User: The target is the DNA polymerase beta domain protein region from an unclassified Roseiflexus.

Target sequence: MTSVEIRINDVLGAEPGIAAVLLFGSAVRGRLRPDSDIDVATLFEHSAIPGIEERLALRQRLEEAVQRDVDLIVLNDAPTILAFQALRYGRLIACPRPRVYHEFVMRLVTEYADFKRIRKPIEDALIRRSMLQ

Starting nanobody: EVQLVESGGGLVQPGGSLRLSCVGSGRPISVYLIGWYRQAPGQEPEFLARIASSGRIDYADSVKGRFTISRDLAKSTVYLQMDYLKPEDTAVYYCNALNEVRNEEAWGQGTQVTVSS

Here is the predicted structure of the unmutated complex.
């Protein structure tokens, strides 16, 4: 485990109800946020989800700990596509509550599949329309 | 490893106040979820208050409005201010340091609080 990962885990391990921590950089996801050095995705158990002010304080603590710009994603209420990208490109660096994490992953996979199923007929209809014109 | 030492307990009259201190050493207290608990004889342990790395504070309903948790990182100390004390608050008070990612937990030795009616 790298020094950066240790410091991230120190900060997040001191938060109530932490369930999982994933780390990914802009190079792993491409250049979604070219000015961001580190992307951290966190999952909390339901009763411990931090509010907006607490997330801002937490991001600042992370930036102080690693001495770099940090983008903090709280998976509990992240948009479906962003959360799926965090799971796809991220590396799990801590998982204190594996049941909470696995239940979240299963729900997210289902939501993403439903999104693709609903979108597919619309995309196919647009392709067919383009071919007839 | 973090070590914790509580102090500030004692005898107080009902309606009185006490401030407990929890001094940490070994590792910075800023990387722990610091909490206060108490246990009276023949009772189960009770959560009272906690302060996270981010500064997030949670209180048990039973003490909300009477107890205040705070910290001074420069002194490596977490405080529990206890106001409007009642005989029911009589217990040994413990501080706890938790980091669930490191799977690390430490307890202090406890400090006795007695509220004499």
């Amino acid at each position: 485990m790298t020094s950066v990962e240790i410091r991230i885990n120190d900060v997040l391990g001191a938060e109530p109800g932490i369930a999982a921590v994933l780390l990914f950089g802009s190079a792993v996801r491409g250049r979604l946020r070219p000015d961001s050095d580190i992307d951290v995705a966190t999952l909390f158990e339901h009763s411990a989800i931090p509010g907006i002010e607490e997330r801002l304080a937490l991001r600042q603590r992370l930036e102080e700990a690693v001495q770099r710009d940090v983008d903090l994603i709280v998976l509990n209420d992240a948009p479906t596509i962003l959360a799926f990208q965090a799971l796809r490109y991220g590396r799990l660096i801590a998982c204190p509550r594996p049941r909470v994490y696995h239940e979240f992953v299963m729900r997210l996979v289902t939501e993403y599949a439903d999104f693709k199923r609903i979108r597919k007929p619309i995309e196919d209809a647009l392709i067919r329309r383009s071919m007839l014109q | 490893e973090v070590q914790l030492v509580e102090s500030g307990g004692g005898l107080v009259q009902p309606g009185g106040s006490l401030r407990l201190s929890c001094v940490g050493s070994g590792r910075p207290i800023s990387v722990y979820l610091i909490g206060w608990y108490r246990q009276a004889p023949g009772q189960e342990p009770e959560f009272l208050a906690r302060i996270a790395s981010s500064g997030r504070i949670d209180y048990a309903d039973s003490v909300k409005g009477r107890f205040t948790i705070s910290r001074d990182l420069a002194k490596s100390t977490v405080y529990l201010q206890m106001d409007y004390l009642k005989p029911e608050d009589t217990a040994v008070y413990y501080c706890n340091a938790l980091n669930e990612v490191r799977n690390e937990e430490a307890w202090g030795q406890g400090t006795q609080v007695t509220v004499s009616s």

Advisor: All structures and changes in binding here come from prediction, and none from measurement.

User: Numbering each chain sequentially, what does D58M in the nanobody's CDR2 do?

Advisor: Computed binding goes down. D58 only grazes target P16, yet the methionine variant has no reliable pose. So faint a contact doesn't explain the loss, and the starting design remains the incumbent.

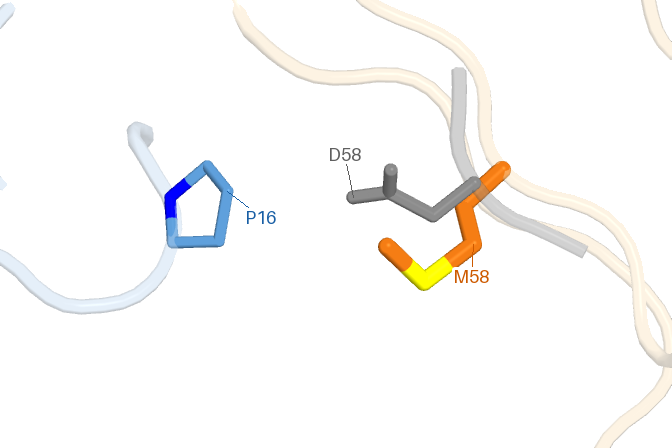
D58M beside target P16, with the old side chain gray, the new one orange and target residues blue. Here and below, any dashes link polar atoms that lie close in one sampled model; the discussion ignores those that don't recur across predictions.

User: What about L33W in CDR1 with S54E in CDR2?

Advisor: Predicted affinity decreases. L33 rests against target A14 and P16, while S54 hydrogen-bonds to target E15 and touches target L58. The variant cannot be placed confidently. Tryptophan may be too bulky, or glutamate may repel E15, but the pair doesn't separate these possibilities.

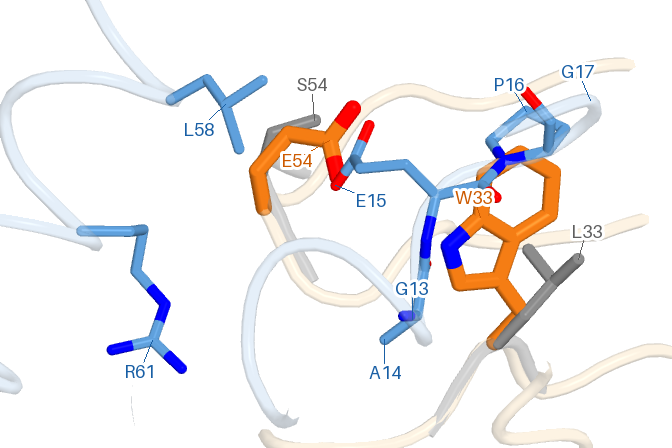
L33W and S54E overlaid on the earlier pose, near target A14, E15, P16 and L58.

User: And S30N in CDR1 with E100D in CDR3?

Advisor: The pair lowers computed binding. S30 brushes target R61, and E100 makes a backbone hydrogen bond with target G13 and a salt bridge with target R97. Aspartate keeps the charge with less reach, but without a dependable pose neither mutation can be singled out.

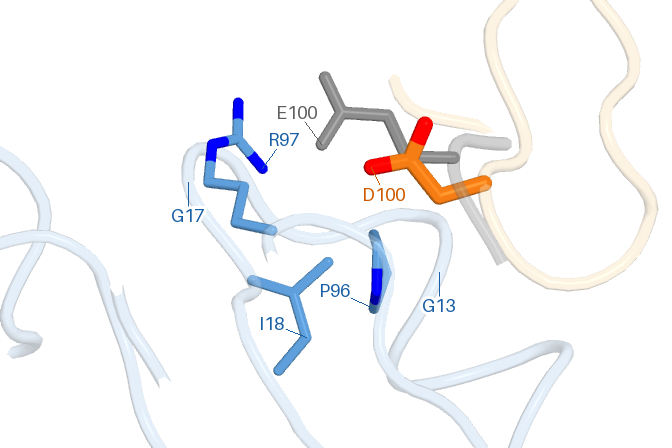
E100D overlaid on the earlier pose, near target G13 and R97.

User: How does A52P in CDR2 fare with E100G?

Advisor: Computed binding goes up, making this the incumbent. Proline keeps alanine's contact with target E15 and adds target P16. Glycine gives up the salt bridge to target R97 but keeps the backbone bond to target G13. Meanwhile, nanobody S53 loses a backbone hydrogen bond to target R61, and nanobody R56 leaves P16. These contacts don't account for the gain.

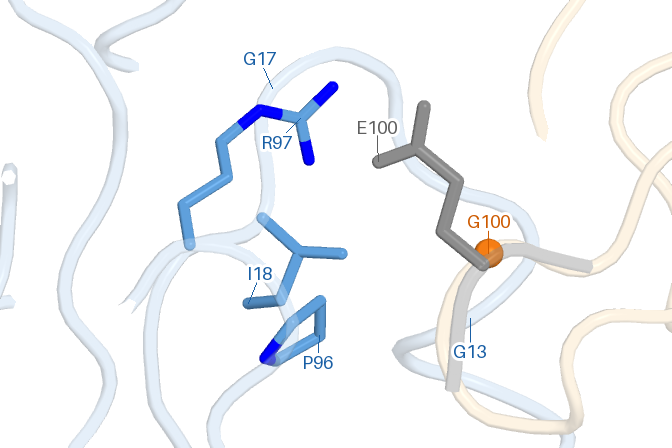
E100G near target G13, P96 and R97.

User: What happens with L33H?

Advisor: Predicted affinity decreases. Histidine still meets target A14 and P16, but nanobody R50 loses contact with P16, and nanobody V101 with target A94. A flat, polar ring probably suits this nonpolar patch less well than leucine.

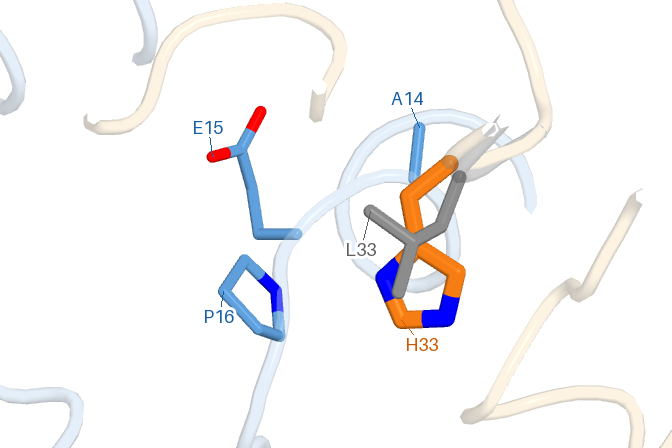
L33H against target A14, E15 and P16.

User: And R102F, in CDR3?

Advisor: Computed binding goes down sharply. R102 forms a salt bridge with target D10, which phenylalanine cannot replace, and no trustworthy pose emerges. That charge pair may help anchor the loop.

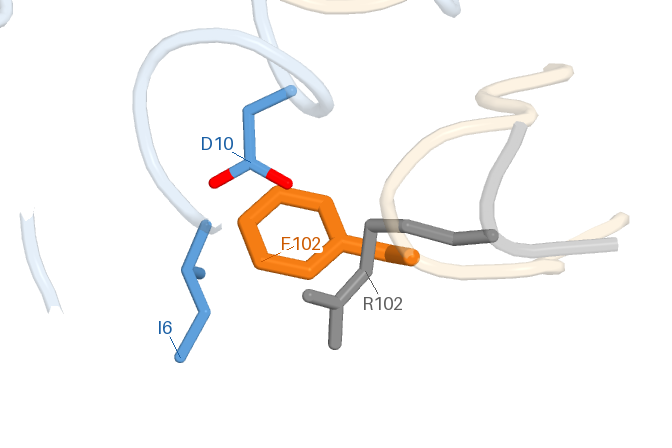
R102F overlaid on the earlier pose, near target I6 and D10.

User: What does the reversion P52A do?

Advisor: Predicted affinity increases. Alanine touches target E15 without reaching target P16, and nanobody R56 settles back against P16. This new incumbent differs from the start only by E100G, so glycine earns the credit for round 4, and proline was a cost. Glycine's flexibility may let the backbone fit better against target G13.

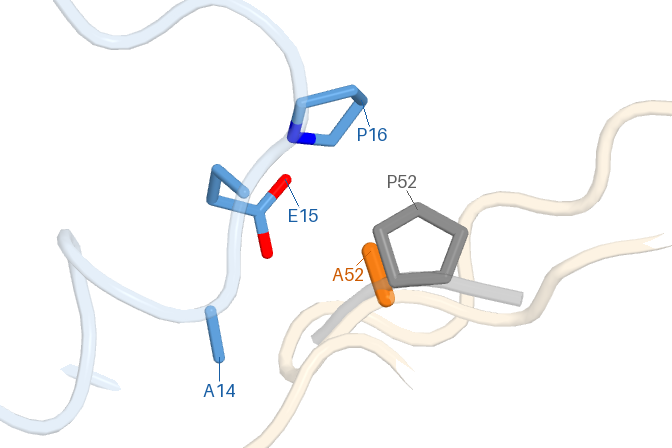
P52A beside target A14, E15 and P16.

User: How about D58G?

Advisor: There is a large decrease in predicted affinity. Aspartate's only contact is a light one with target P16, yet glycine, like methionine, leaves the pose uncertain. D58 might support the nanobody's own structure, though the target contacts offer no explanation.

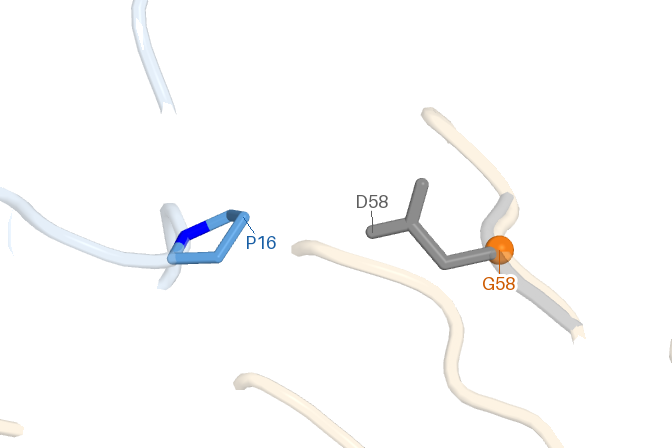
D58G overlaid on the earlier pose, near target P16.

User: What comes of V31A and L33F together in CDR1?

Advisor: Computed binding goes down steeply. V31 lies against target D10, and L33 against target A14 and P16. Shrinking one side chain while enlarging the other may spoil the fit, but there is no reliable pose, and either could be responsible.

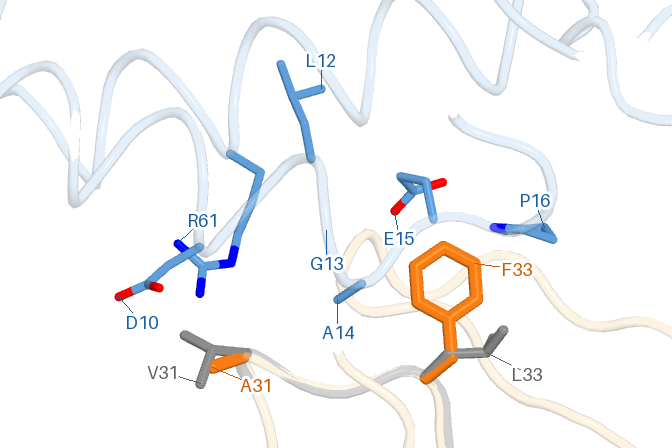
V31A and L33F overlaid on the earlier pose, near target D10, A14 and P16.

User: And L33I?

Advisor: Predicted affinity decreases. Isoleucine retains target A14 and P16 and adds target E15, but nanobody R56 loses its packing against P16. Since isoleucine matches leucine in size and branches closer to the backbone, shape seems to matter here as well as hydrophobicity.

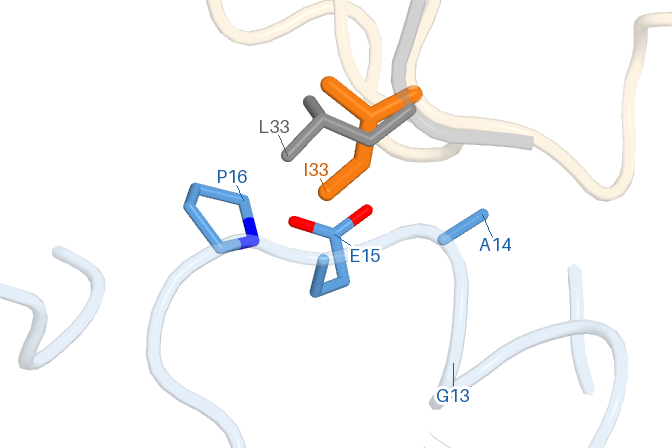
L33I against target A14, E15 and P16.

User: What about R56L in CDR2 with N99Y in CDR3?

Advisor: Together they bring computed binding far down. R56 lies along target P16 and E54, forms a salt bridge with E54 and hydrogen-bonds to the backbone of target A48. N99 bonds to the backbone of target D10 and touches target G13. Leucine cannot make arginine's polar contacts, and tyrosine is much larger than asparagine. The pose is unresolved, as is each mutation's share of the loss.

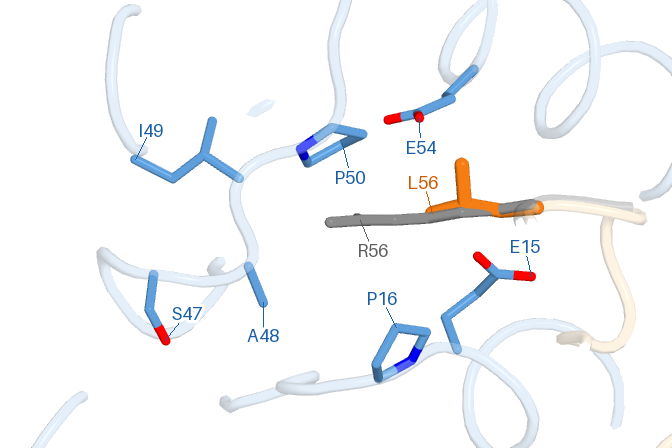
R56L overlaid on the earlier pose, near target P16, A48 and E54.

User: How does L33V fare with S53D in CDR2?

Advisor: Predicted affinity decreases greatly. L33 covers target A14 and P16, while S53 hydrogen-bonds through its backbone to target A14 and E15 and also bonds to target R61. Valine may fall short of the patch, and aspartate would bring negative charge near E15. With two mutations and no credible pose, both remain guesses.

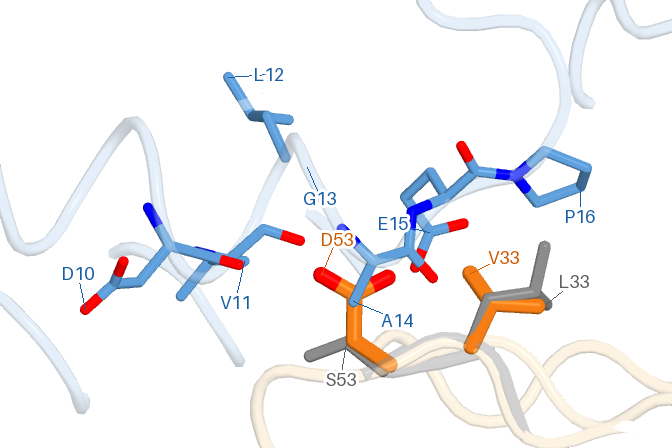
L33V and S53D overlaid on the earlier pose, near target A14, E15 and P16.

User: And P28S in CDR1 with L98K in CDR3?

Advisor: Computed binding goes up, and both mutations join the incumbent. Position 28 has no lasting target contact before or after, and lysine, like leucine, only skims target G13 and A14. The contacts reveal neither why the pair helps nor which mutation matters.

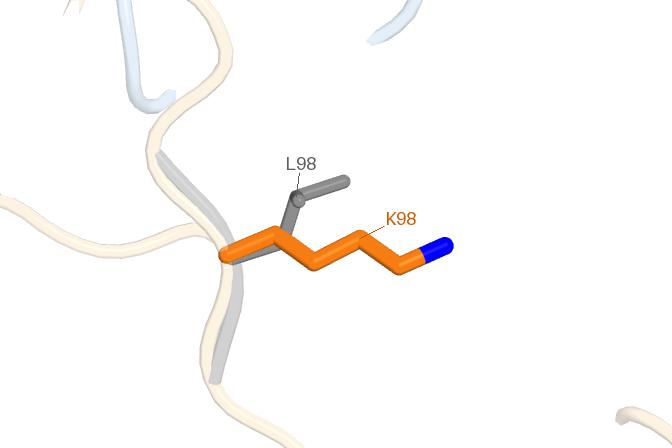
L98K, with no target residue close enough to draw.

User: What does R102V do?

Advisor: It decreases predicted affinity. The salt bridge to target D10 gives way to a glancing contact. Valine is short and uncharged, so this supports the idea that the charge pair matters.

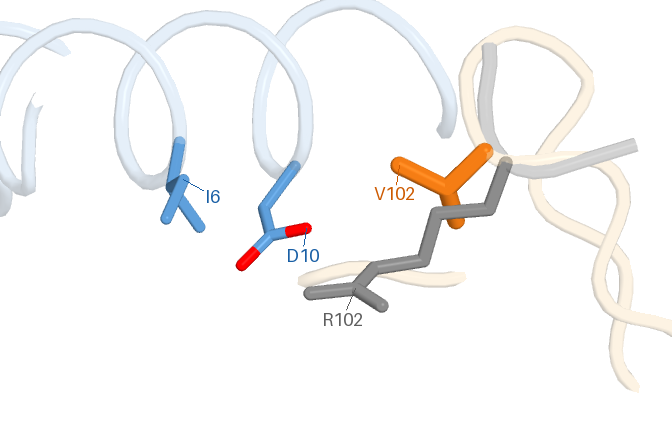
R102V near target I6 and D10.

User: And R102G?

Advisor: Computed binding goes down a long way. Glycine loses the bridge to target D10 and makes no consistent contact. The pose shifts, and nanobody R56 loses both its packing and its salt bridge with target E54. R102 therefore seems to help position the whole nanobody.

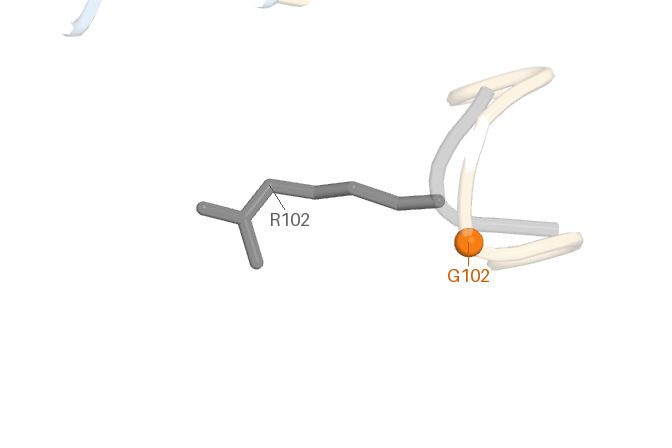
R102G with the old nanobody overlaid on the new pose and no target residue close enough to draw.

User: What happens with S30Q?

Advisor: Predicted affinity increases, so Q30 is carried forward. In the incumbent, S30 hydrogen-bonds to target R61. Glutamine lies against that arginine instead, and nanobody S53 gains contact with target V11. The longer side chain's packing apparently outweighs the lost bond.

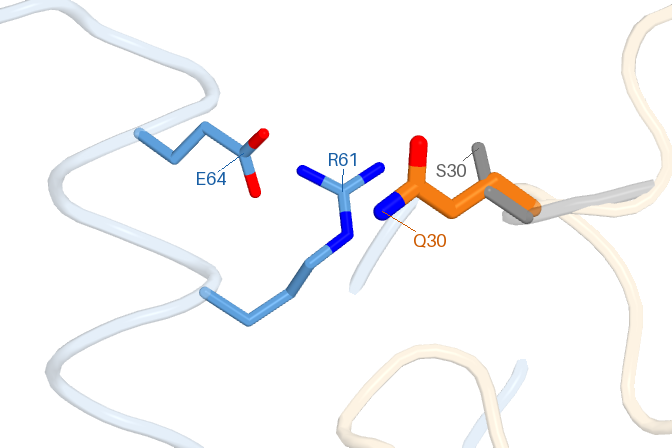
S30Q beside target R61 and E64.

User: How about S54V?

Advisor: Computed binding goes down markedly. Serine bonds to target E15 through both its backbone and its hydroxyl, and touches target L58. Valine packs against target A57, L58 and R61 but loses both bonds. Nanobody S53 also loses its contact with target V11 and its bonds to E15 and R61, although nanobody V101 gains target I18. Extra nonpolar contact seems a poor trade for this hydrogen-bond network.

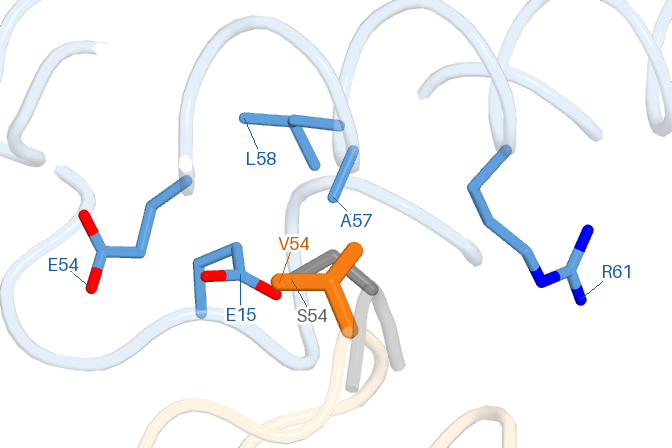
S54V among target E15, A57, L58 and R61.

User: And S54T?

Advisor: Here too, predicted affinity decreases sharply. Threonine keeps the side-chain bond to target E15 and touches target A57 and L58. However, its backbone bond to E15 disappears, as does that of nanobody S53, which also loses target V11. A hydroxyl alone is not enough: the branch shared by threonine and valine probably displaces the loop.

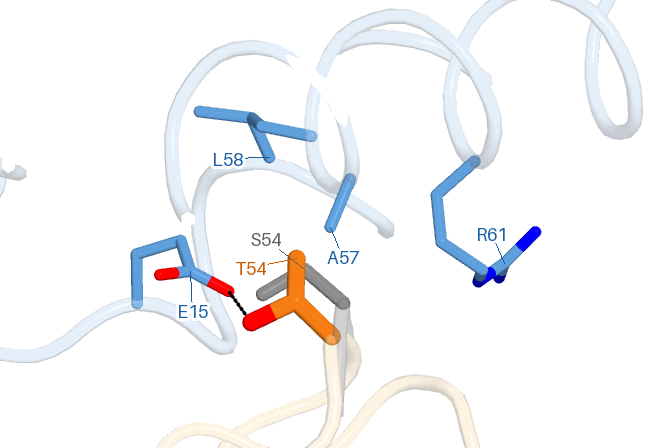
S54T among target E15, A57, L58 and R61.

User: Which design comes out best overall?

Advisor: The incumbent from round 16, carrying P28S, S30Q, L98K and E100G. Its predicted affinity is far above that of the start, and its interface is modelled with confidence.

Final nanobody: EVQLVESGGGLVQPGGSLRLSCVGSGRSIQVYLIGWYRQAPGQEPEFLARIASSGRIDYADSVKGRFTISRDLAKSTVYLQMDYLKPEDTAVYYCNAKNGVRNEEAWGQGTQVTVSS

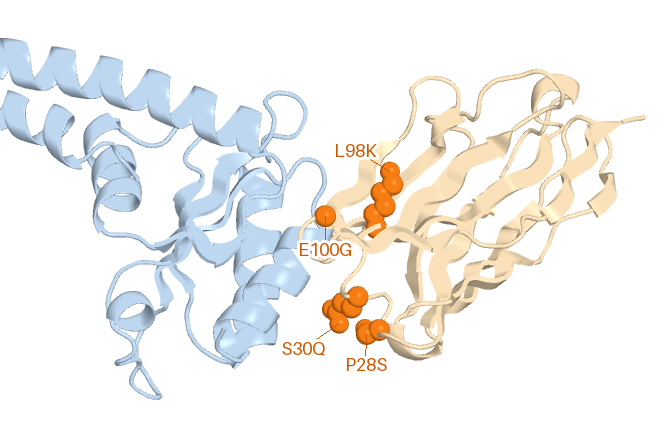
The final complex, with the target pale blue, the nanobody pale orange and the side chains that differ from the start as orange spheres.

User: What does this target want from a binder?

Advisor: The predictions favor a close fit along the target stretch from D10 to P16, with arginines meeting the target's acidic residues. Nanobody R27 and R102 pair with target D10, and nanobody R56 with target E54. Of these, only R102 is tested alone, and every replacement lowers computed binding.

In CDR2, they favor small serines at 53 and 54, whose backbones bond to target E15, with the clearest evidence at 54. Alanine is preferred to proline at 52. In CDR1, leucine at 33 suits target A14 and P16, and glutamine at 30 suits target R61. In CDR3, glycine at 100 keeps the backbone bond to target G13, flanked by the contacts of nanobody N99 and V101. S28 and K98 are supported only as a pair.

The predictions argue against branching at 54, histidine or isoleucine at 33, and losing the arginine at 102. They also disfavor methionine or glycine in place of nanobody D58, even though that aspartate ends up near the like charge of target E54.